# Fitting a helical minibinder to a phage tail tube protein

This site on a phage tail tube protein from Chitinibacteraceae poses a mixed chemical problem. Nonpolar side chains from a helix, strands and loops lie among exposed backbone groups and charged residues, and a binder has to cover the former without stranding the latter away from water. Every structure and binding effect described here is computed, with nothing measured.

Target sequence: MSGNTQFAGRVFVSLNGARLRSKSGAKLNVGGVERTAVETDQGTLGYTEKTKTPTVECTVIMARDTDLVALGNTVDSTLVFETDIGVAYVLKDAFVTEPPEFTGGEGEVSLKFAGTRCERV

Starting binder, 93 residues: GEEEELEELEDLIDAYVLGGDRRALRRAKRRLRRILRRYMERGDLKRAMREVERILKRVMERAKKDKKKRRRFNKLLFHVMHIIAQAVEEENQ

Helix 3 of the binder follows the target loop from V96 to F102. Helix 4 runs from target F95, past target L68, L71 and M62, to target R64. Below, residues belong to the binder unless marked as the target's. Each mutant is built on the best design so far and compared with it.

## M49→K/E53→H/K57→Y

This mutant shows a large loss in predicted affinity. In the starting design, M49 and E53 rest against target F102, and K57 against target P99. The mutant cannot be placed reliably on the target. A charge at position 49, beside an aromatic ring, may be unfavorable, but the three changes cannot be separated.

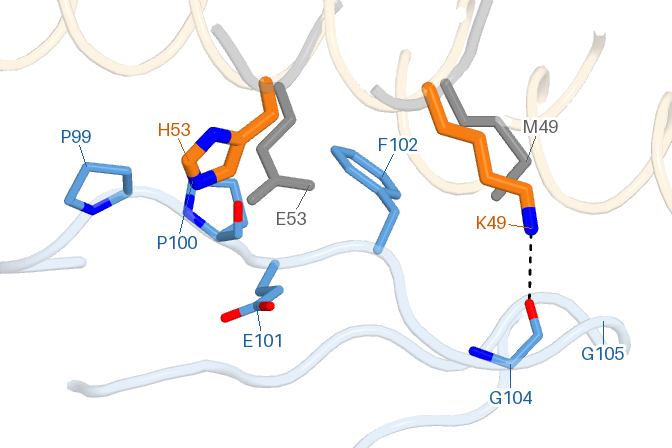
E53→H and M49→K near target P99, E101 and F102, with old side chains gray, new ones orange and target residues blue. Only one of the repeated predictions is pictured each time, with dashes for its possible hydrogen bonds; the description keeps to bonds found in a majority of the models.

## N74→D

N74→D presumably makes the binder far inferior to the best design so far. N74 lies against target F95 and hydrogen-bonds to the backbone of target V96, whereas the mutant has no dependable binding mode. Aspartate is similar in size, so the likely problem is a negative charge partly buried beside nonpolar groups and backbone carbonyls.

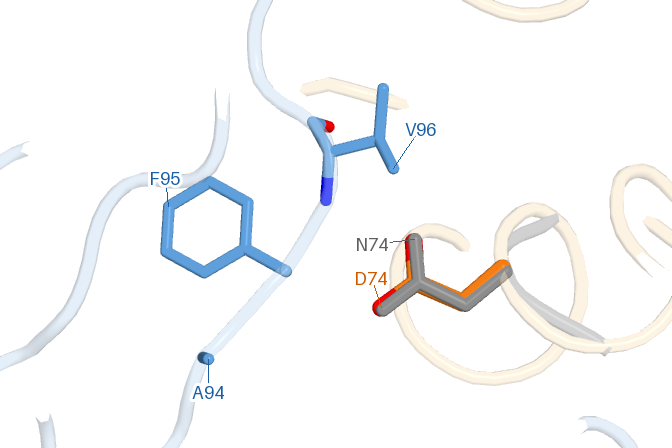
N74→D laid onto the earlier design's pose, beside target A94, F95 and V96.

## M49→R/L56→F/K57→R

Introducing M49→R/L56→F/K57→R sharply lowers predicted affinity. The original side chains cover target P99, P100 and F102, and no convincing complex emerges with their replacements. All three are larger and may crowd helix 3 off the loop.

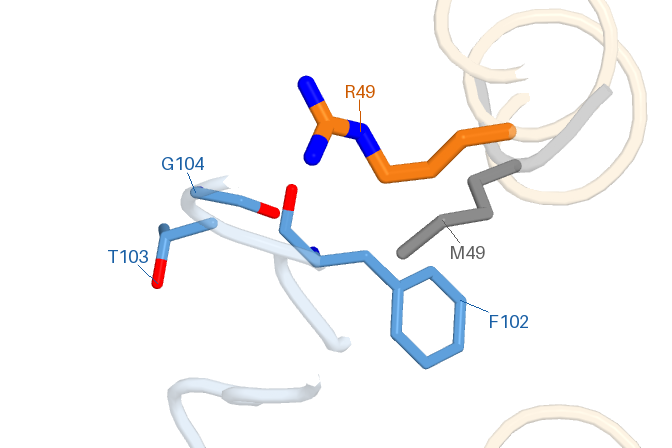
M49→R laid onto the earlier design's pose, near target F102, T103 and G104.

## R70→Y

The binder bearing R70→Y is predicted to outperform the best design so far. R70 rests on target F95. Tyrosine keeps that contact and adds hydrogen bonds to the backbone of target V96 and T97, although F78 loses touch with target L68. A ring tipped with a hydroxyl plausibly suits a spot where an aromatic side chain adjoins exposed backbone. The change is carried forward.

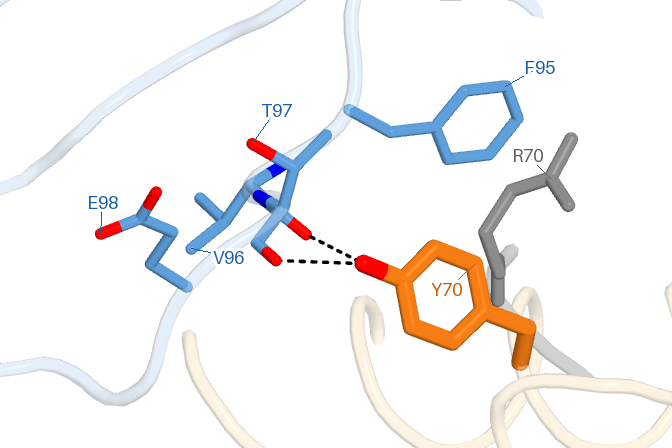
R70→Y beside target F95, V96, T97 and E98.

## V52→L/L77→R/A85→V

Grafting V52→L/L77→R/A85→V onto the best design so far greatly loosens its modelled grip. Beforehand, V52 grazes target F102, L77 sits on target V96 and P100, and A85 meets target M62. The mutant's placement is uncertain. Arginine in the nonpolar surroundings of position 77 is a natural suspect, though added bulk at the other two positions could also matter.

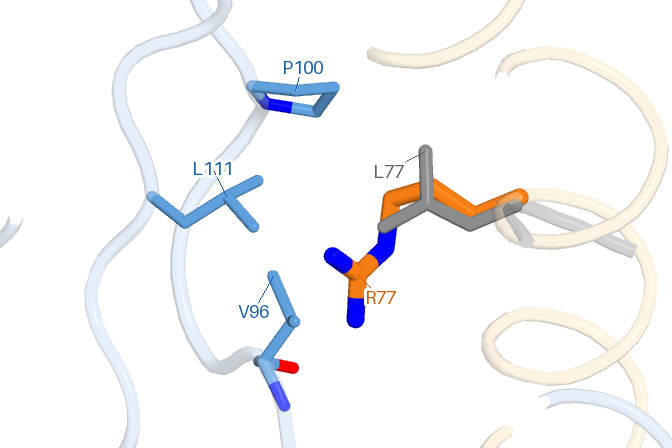
L77→R laid onto the earlier design's pose, with target V96, P100 and L111.

## M49→L

With M49→L, predicted affinity roughly holds. Methionine reaches target F102 and G105, while leucine reaches only the former. E53 loses its hydrogen bond to the backbone of target F102, but F78 picks up target L68 and A85 picks up target A63. These shifts may cancel out, and M49 stays.

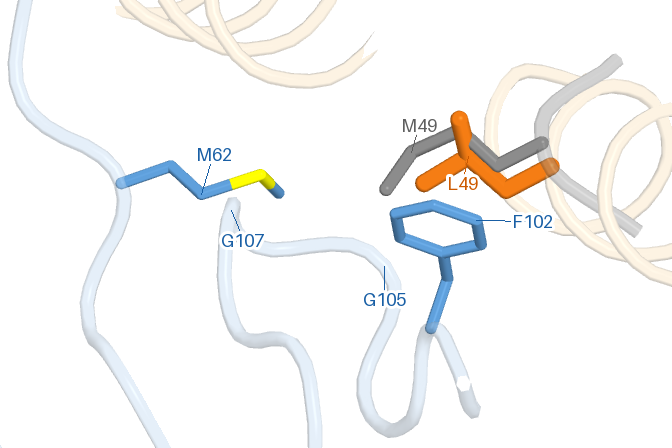
M49→L with target M62, F102, G105 and G107.

## M60→F/N74→M/F78→W

This mutant shows a large gain in predicted affinity. F60 covers target V96 through P99, as methionine does, and extends to target P100. M74 stays against target V96 but gives up the backbone hydrogen bond and the contact with target F95. W78 keeps target L15 and L71, and exchanges target G72 and F113 for target L20, M62 and L111.

Elsewhere, F73 meets target P100 and V88 meets target E106. Y70 loses its hydrogen bond to target T97, L77 leaves target V96, and M81 leaves target L111. Fuller burial of nonpolar surface probably outweighs these losses, though no single change can take the credit. All three are carried forward.

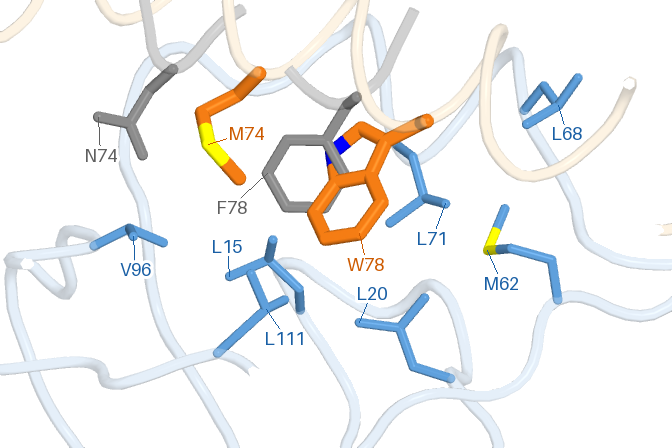
F78→W and N74→M among target L15, L20, M62, L71, V96 and L111.

## F73→L

F73→L is expected to make the binder inferior to the best design so far. F73 lies on target P100, while leucine makes no lasting contact with the target. F60 also loses target P100, and Y70 no longer packs against target V96. The ring may therefore both reach the proline and brace its neighbors.

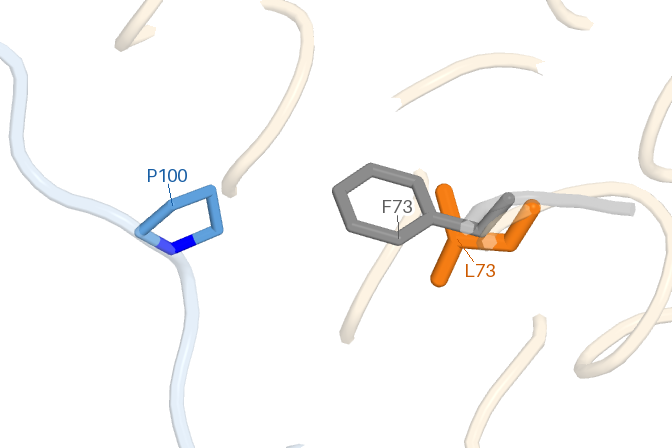
F73→L near target P100.

## A48→G/E53→S/V88→I

Introducing A48→G/E53→S/V88→I greatly lowers computed affinity. Serine keeps the backbone hydrogen bond to target F102 but loses E53's packing against target E101 and F102. V88 rests on target E106, whereas isoleucine only brushes target G105 and G107. Among other shifts, W78 trades target L20 and M62 for target L68. Position 48 stays clear of the target, but glycine there may weaken helix 3.

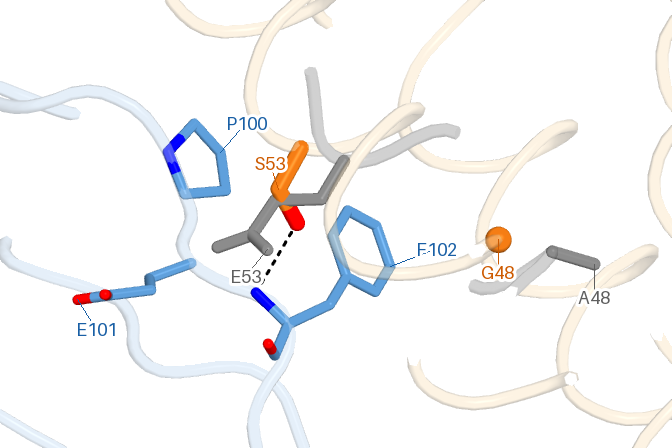
E53→S and A48→G with target P100, E101 and F102.

## K57→E/I84→Y/E89→F

The binder bearing K57→E/I84→Y/E89→F is predicted to underperform the best design so far. Position 57 keeps target P99 but loses target E101, which now carries the same charge. F89 only skims target R64, where E89 forms a salt bridge, and F60 slips off target P100. Y84 keeps target F102 and adds contact with target G107 and a backbone hydrogen bond to target G104. These and other gains apparently fail to repay the losses.

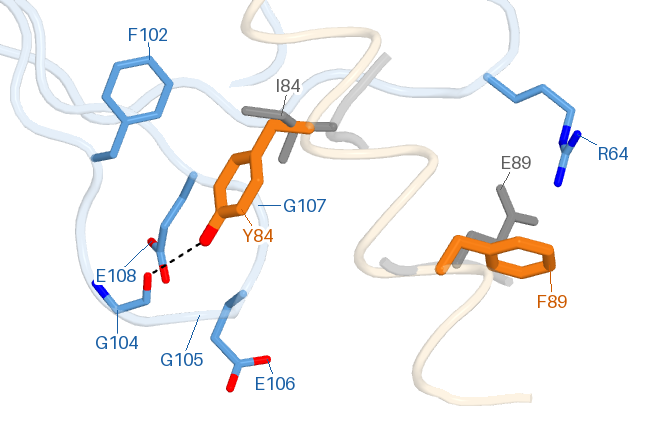
I84→Y and E89→F near target R64, F102, G104 and G107.

## H82→G

As a result of H82→G, the modelled grip on the target loosens greatly. H82 hydrogen-bonds to the backbone of target R64 and leans on target L68, and glycine does neither. W78 loses target L20, while gaining a backbone hydrogen bond to target L71, and Q86 meets target R64. The cost probably reflects the missing side chain, perhaps along with a less stable helix.

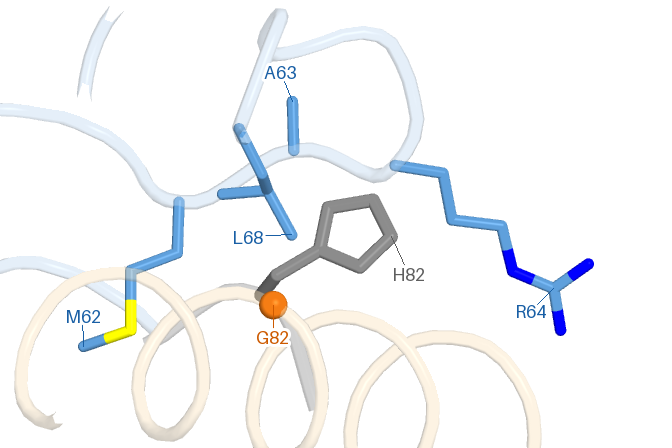
H82→G beside target M62, A63, R64 and L68.

## K57→A/L77→E/E90→V

With K57→A/L77→E/E90→V, predicted affinity falls steeply. K57 normally touches target P99 and E101, L77 covers target P100, and E90 has no stable partner on the target. No trustworthy complex is obtained. This is another poor result with a charge at position 77, now of opposite sign, which suggests a need for nonpolar character without isolating it.

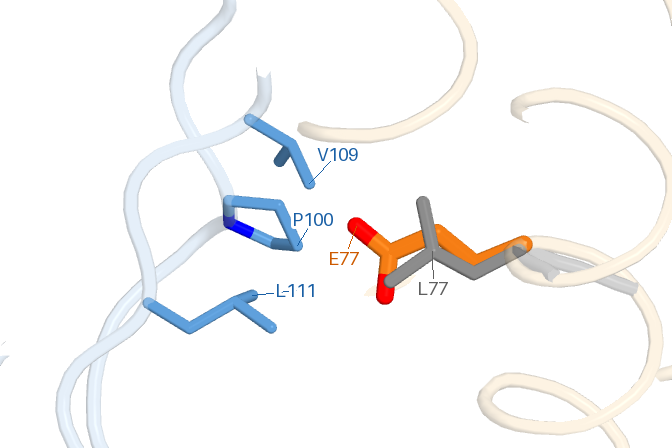
L77→E laid onto the earlier design's pose, with target P100, V109 and L111.

## E53→P/L56→F/F60→I

This mutant shows a large loss in computed affinity. The original residues together span the target loop from V96 to F102, and the mutant finds no well-defined position there. Proline probably distorts helix 3, and isoleucine may not cover the loop as a flat ring does. The part played by F56 is unclear.

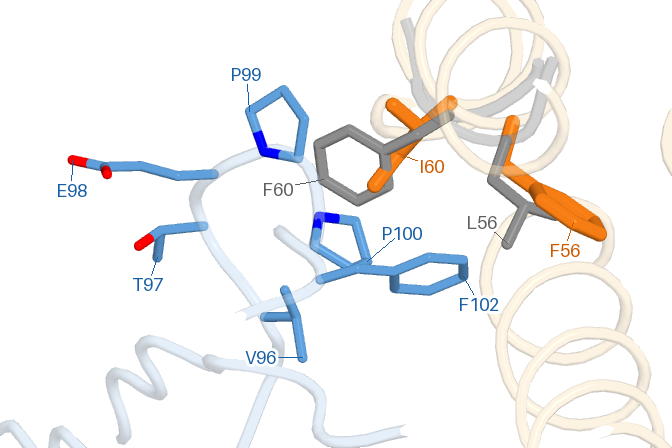
F60→I and L56→F laid onto the earlier design's pose, along target V96 to P100 and F102.

## M49→L/Y70→E/L77→I

M49→L/Y70→E/L77→I presumably makes the binder far inferior to the best design so far. Beforehand, M49 touches target G105, Y70 engages target F95 and V96, and L77 covers target P100. The mutant's contacts cannot be assigned reliably. Since M49→L alone is about neutral in an earlier background, suspicion falls on swapping the tyrosine for a charge, on branching at position 77, or on both.

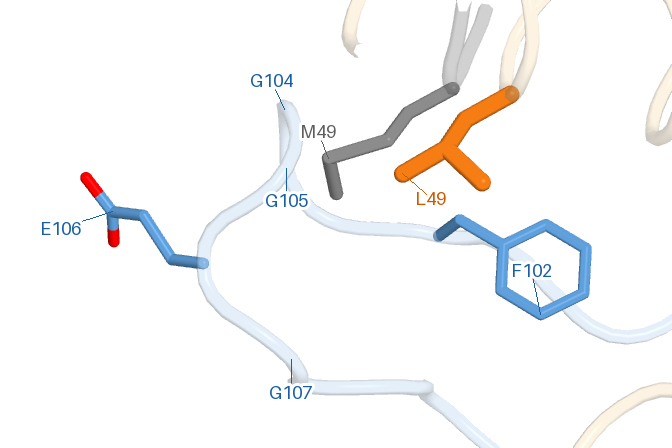
M49→L near target F102 and G104 to G107.

## H79→K

Introducing H79→K lowers predicted affinity. Histidine rests against target L68, while lysine holds no steady contact. A flexible, charged chain is probably a poorer cover for this leucine than a compact ring.

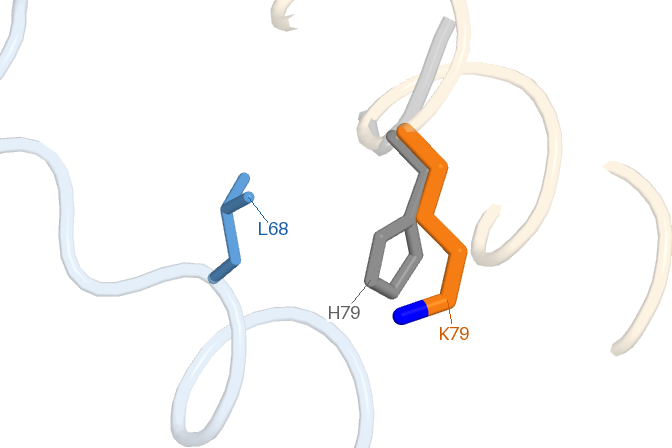
H79→K beside target L68.

## M40→A

The binder bearing M40→A is predicted to perform much like the best design so far. Position 40 lies in helix 2, and neither side chain engages the target, which likely explains the indifference. The change is not kept.

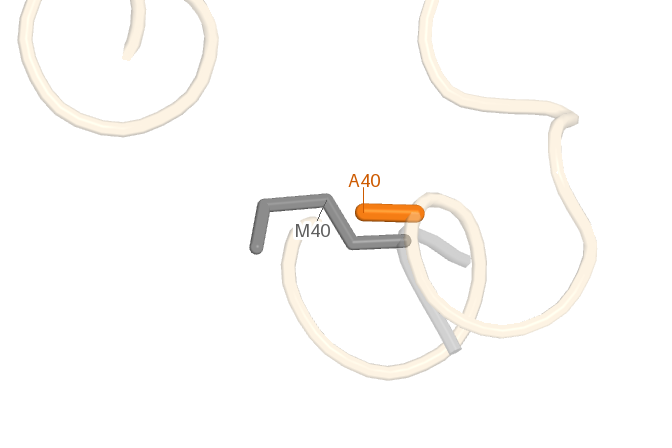
M40→A, with no target residue close enough to be drawn.

## F60→M/L77→W/H82→W

Grafting F60→M/L77→W/H82→W onto the best design so far greatly weakens its predicted hold. It removes the ring lying along target V96 to P100, the leucine on target P100, and the histidine bonded to the backbone of target R64. No reliable bound arrangement results. The two tryptophans may be too bulky for helix 4 to seat.

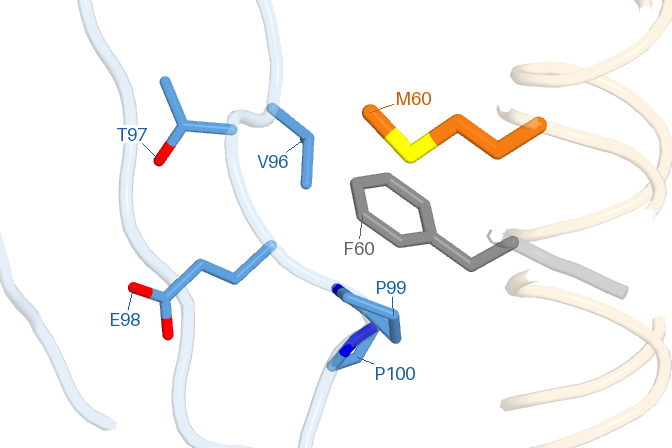
F60→M along target V96 to P100.

## E53→R/K57→E/H79→F

As a result of E53→R/K57→E/H79→F, computed affinity decreases sharply. R53 keeps the packing on target E101 and F102, gaining a salt bridge to the former but losing the backbone hydrogen bond to the latter. E57 loses target E101, and F60 loses target P100. F79 retains target L68, K67 gains a salt bridge to target D76, and Y70 reaches target V75. These mixed contacts do not explain so large a drop.

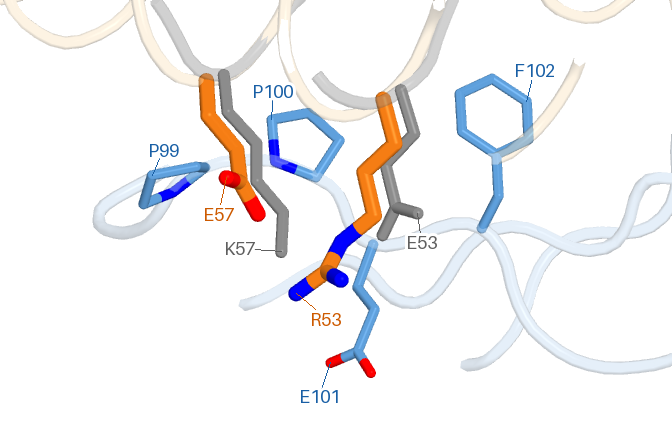
E53→R and K57→E beside target P99, P100, E101 and F102.

## The final design: M60→F/R70→Y/N74→M/F78→W

The best design overall combines R70→Y with M60→F/N74→M/F78→W. It is predicted to bind far better than the starting design, and its interface is modelled with confidence.

Final sequence: GEEEELEELEDLIDAYVLGGDRRALRRAKRRLRRILRRYMERGDLKRAMREVERILKRVFERAKKDKKKYRRFMKLLWHVMHIIAQAVEEENQ

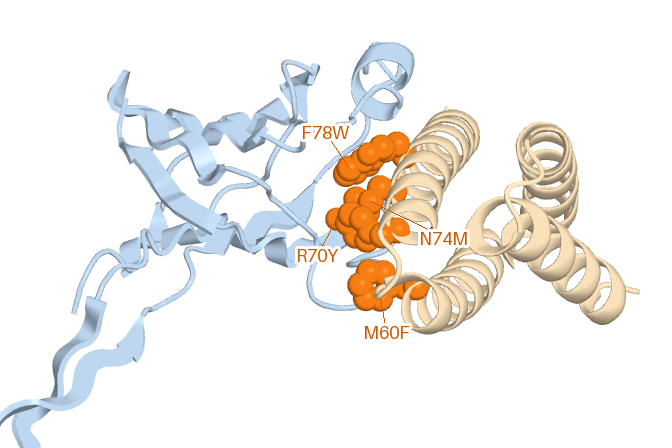
The whole final complex, with the target pale blue, the binder pale orange and the side chains that differ from the start as orange spheres.

## What this target wants from a binder

The predictions favor a nonpolar center rich in aromatic rings. W78 sits among target L15, L20, M62, L71 and L111, F60 lies along target V96 to P100, and M74 covers target V96, though these three are supported only as a set. Single changes support tyrosine at 70 for target F95 and the adjoining backbone, phenylalanine at 73 for target P100, and histidines at 79 and 82 for target L68, with H82 also bonding to the backbone of target R64.

Combined changes suggest, less firmly, keeping leucine at 77 and a polar rim: E53 at the backbone of target F102, K57 beside target E101, and E89 paired with target R64. Leucine at 49 and alanine at 40 appear tolerated.

The predictions disfavor aspartate at 74, lysine at 79, and smaller side chains such as leucine at 73 or glycine at 82. Mutants that include a charge or tryptophan at 77, phenylalanine at 56, or a new glycine or proline in helix 3 also fare badly. An extra salt bridge or hydrogen bond at the edge does not by itself signal better predicted binding.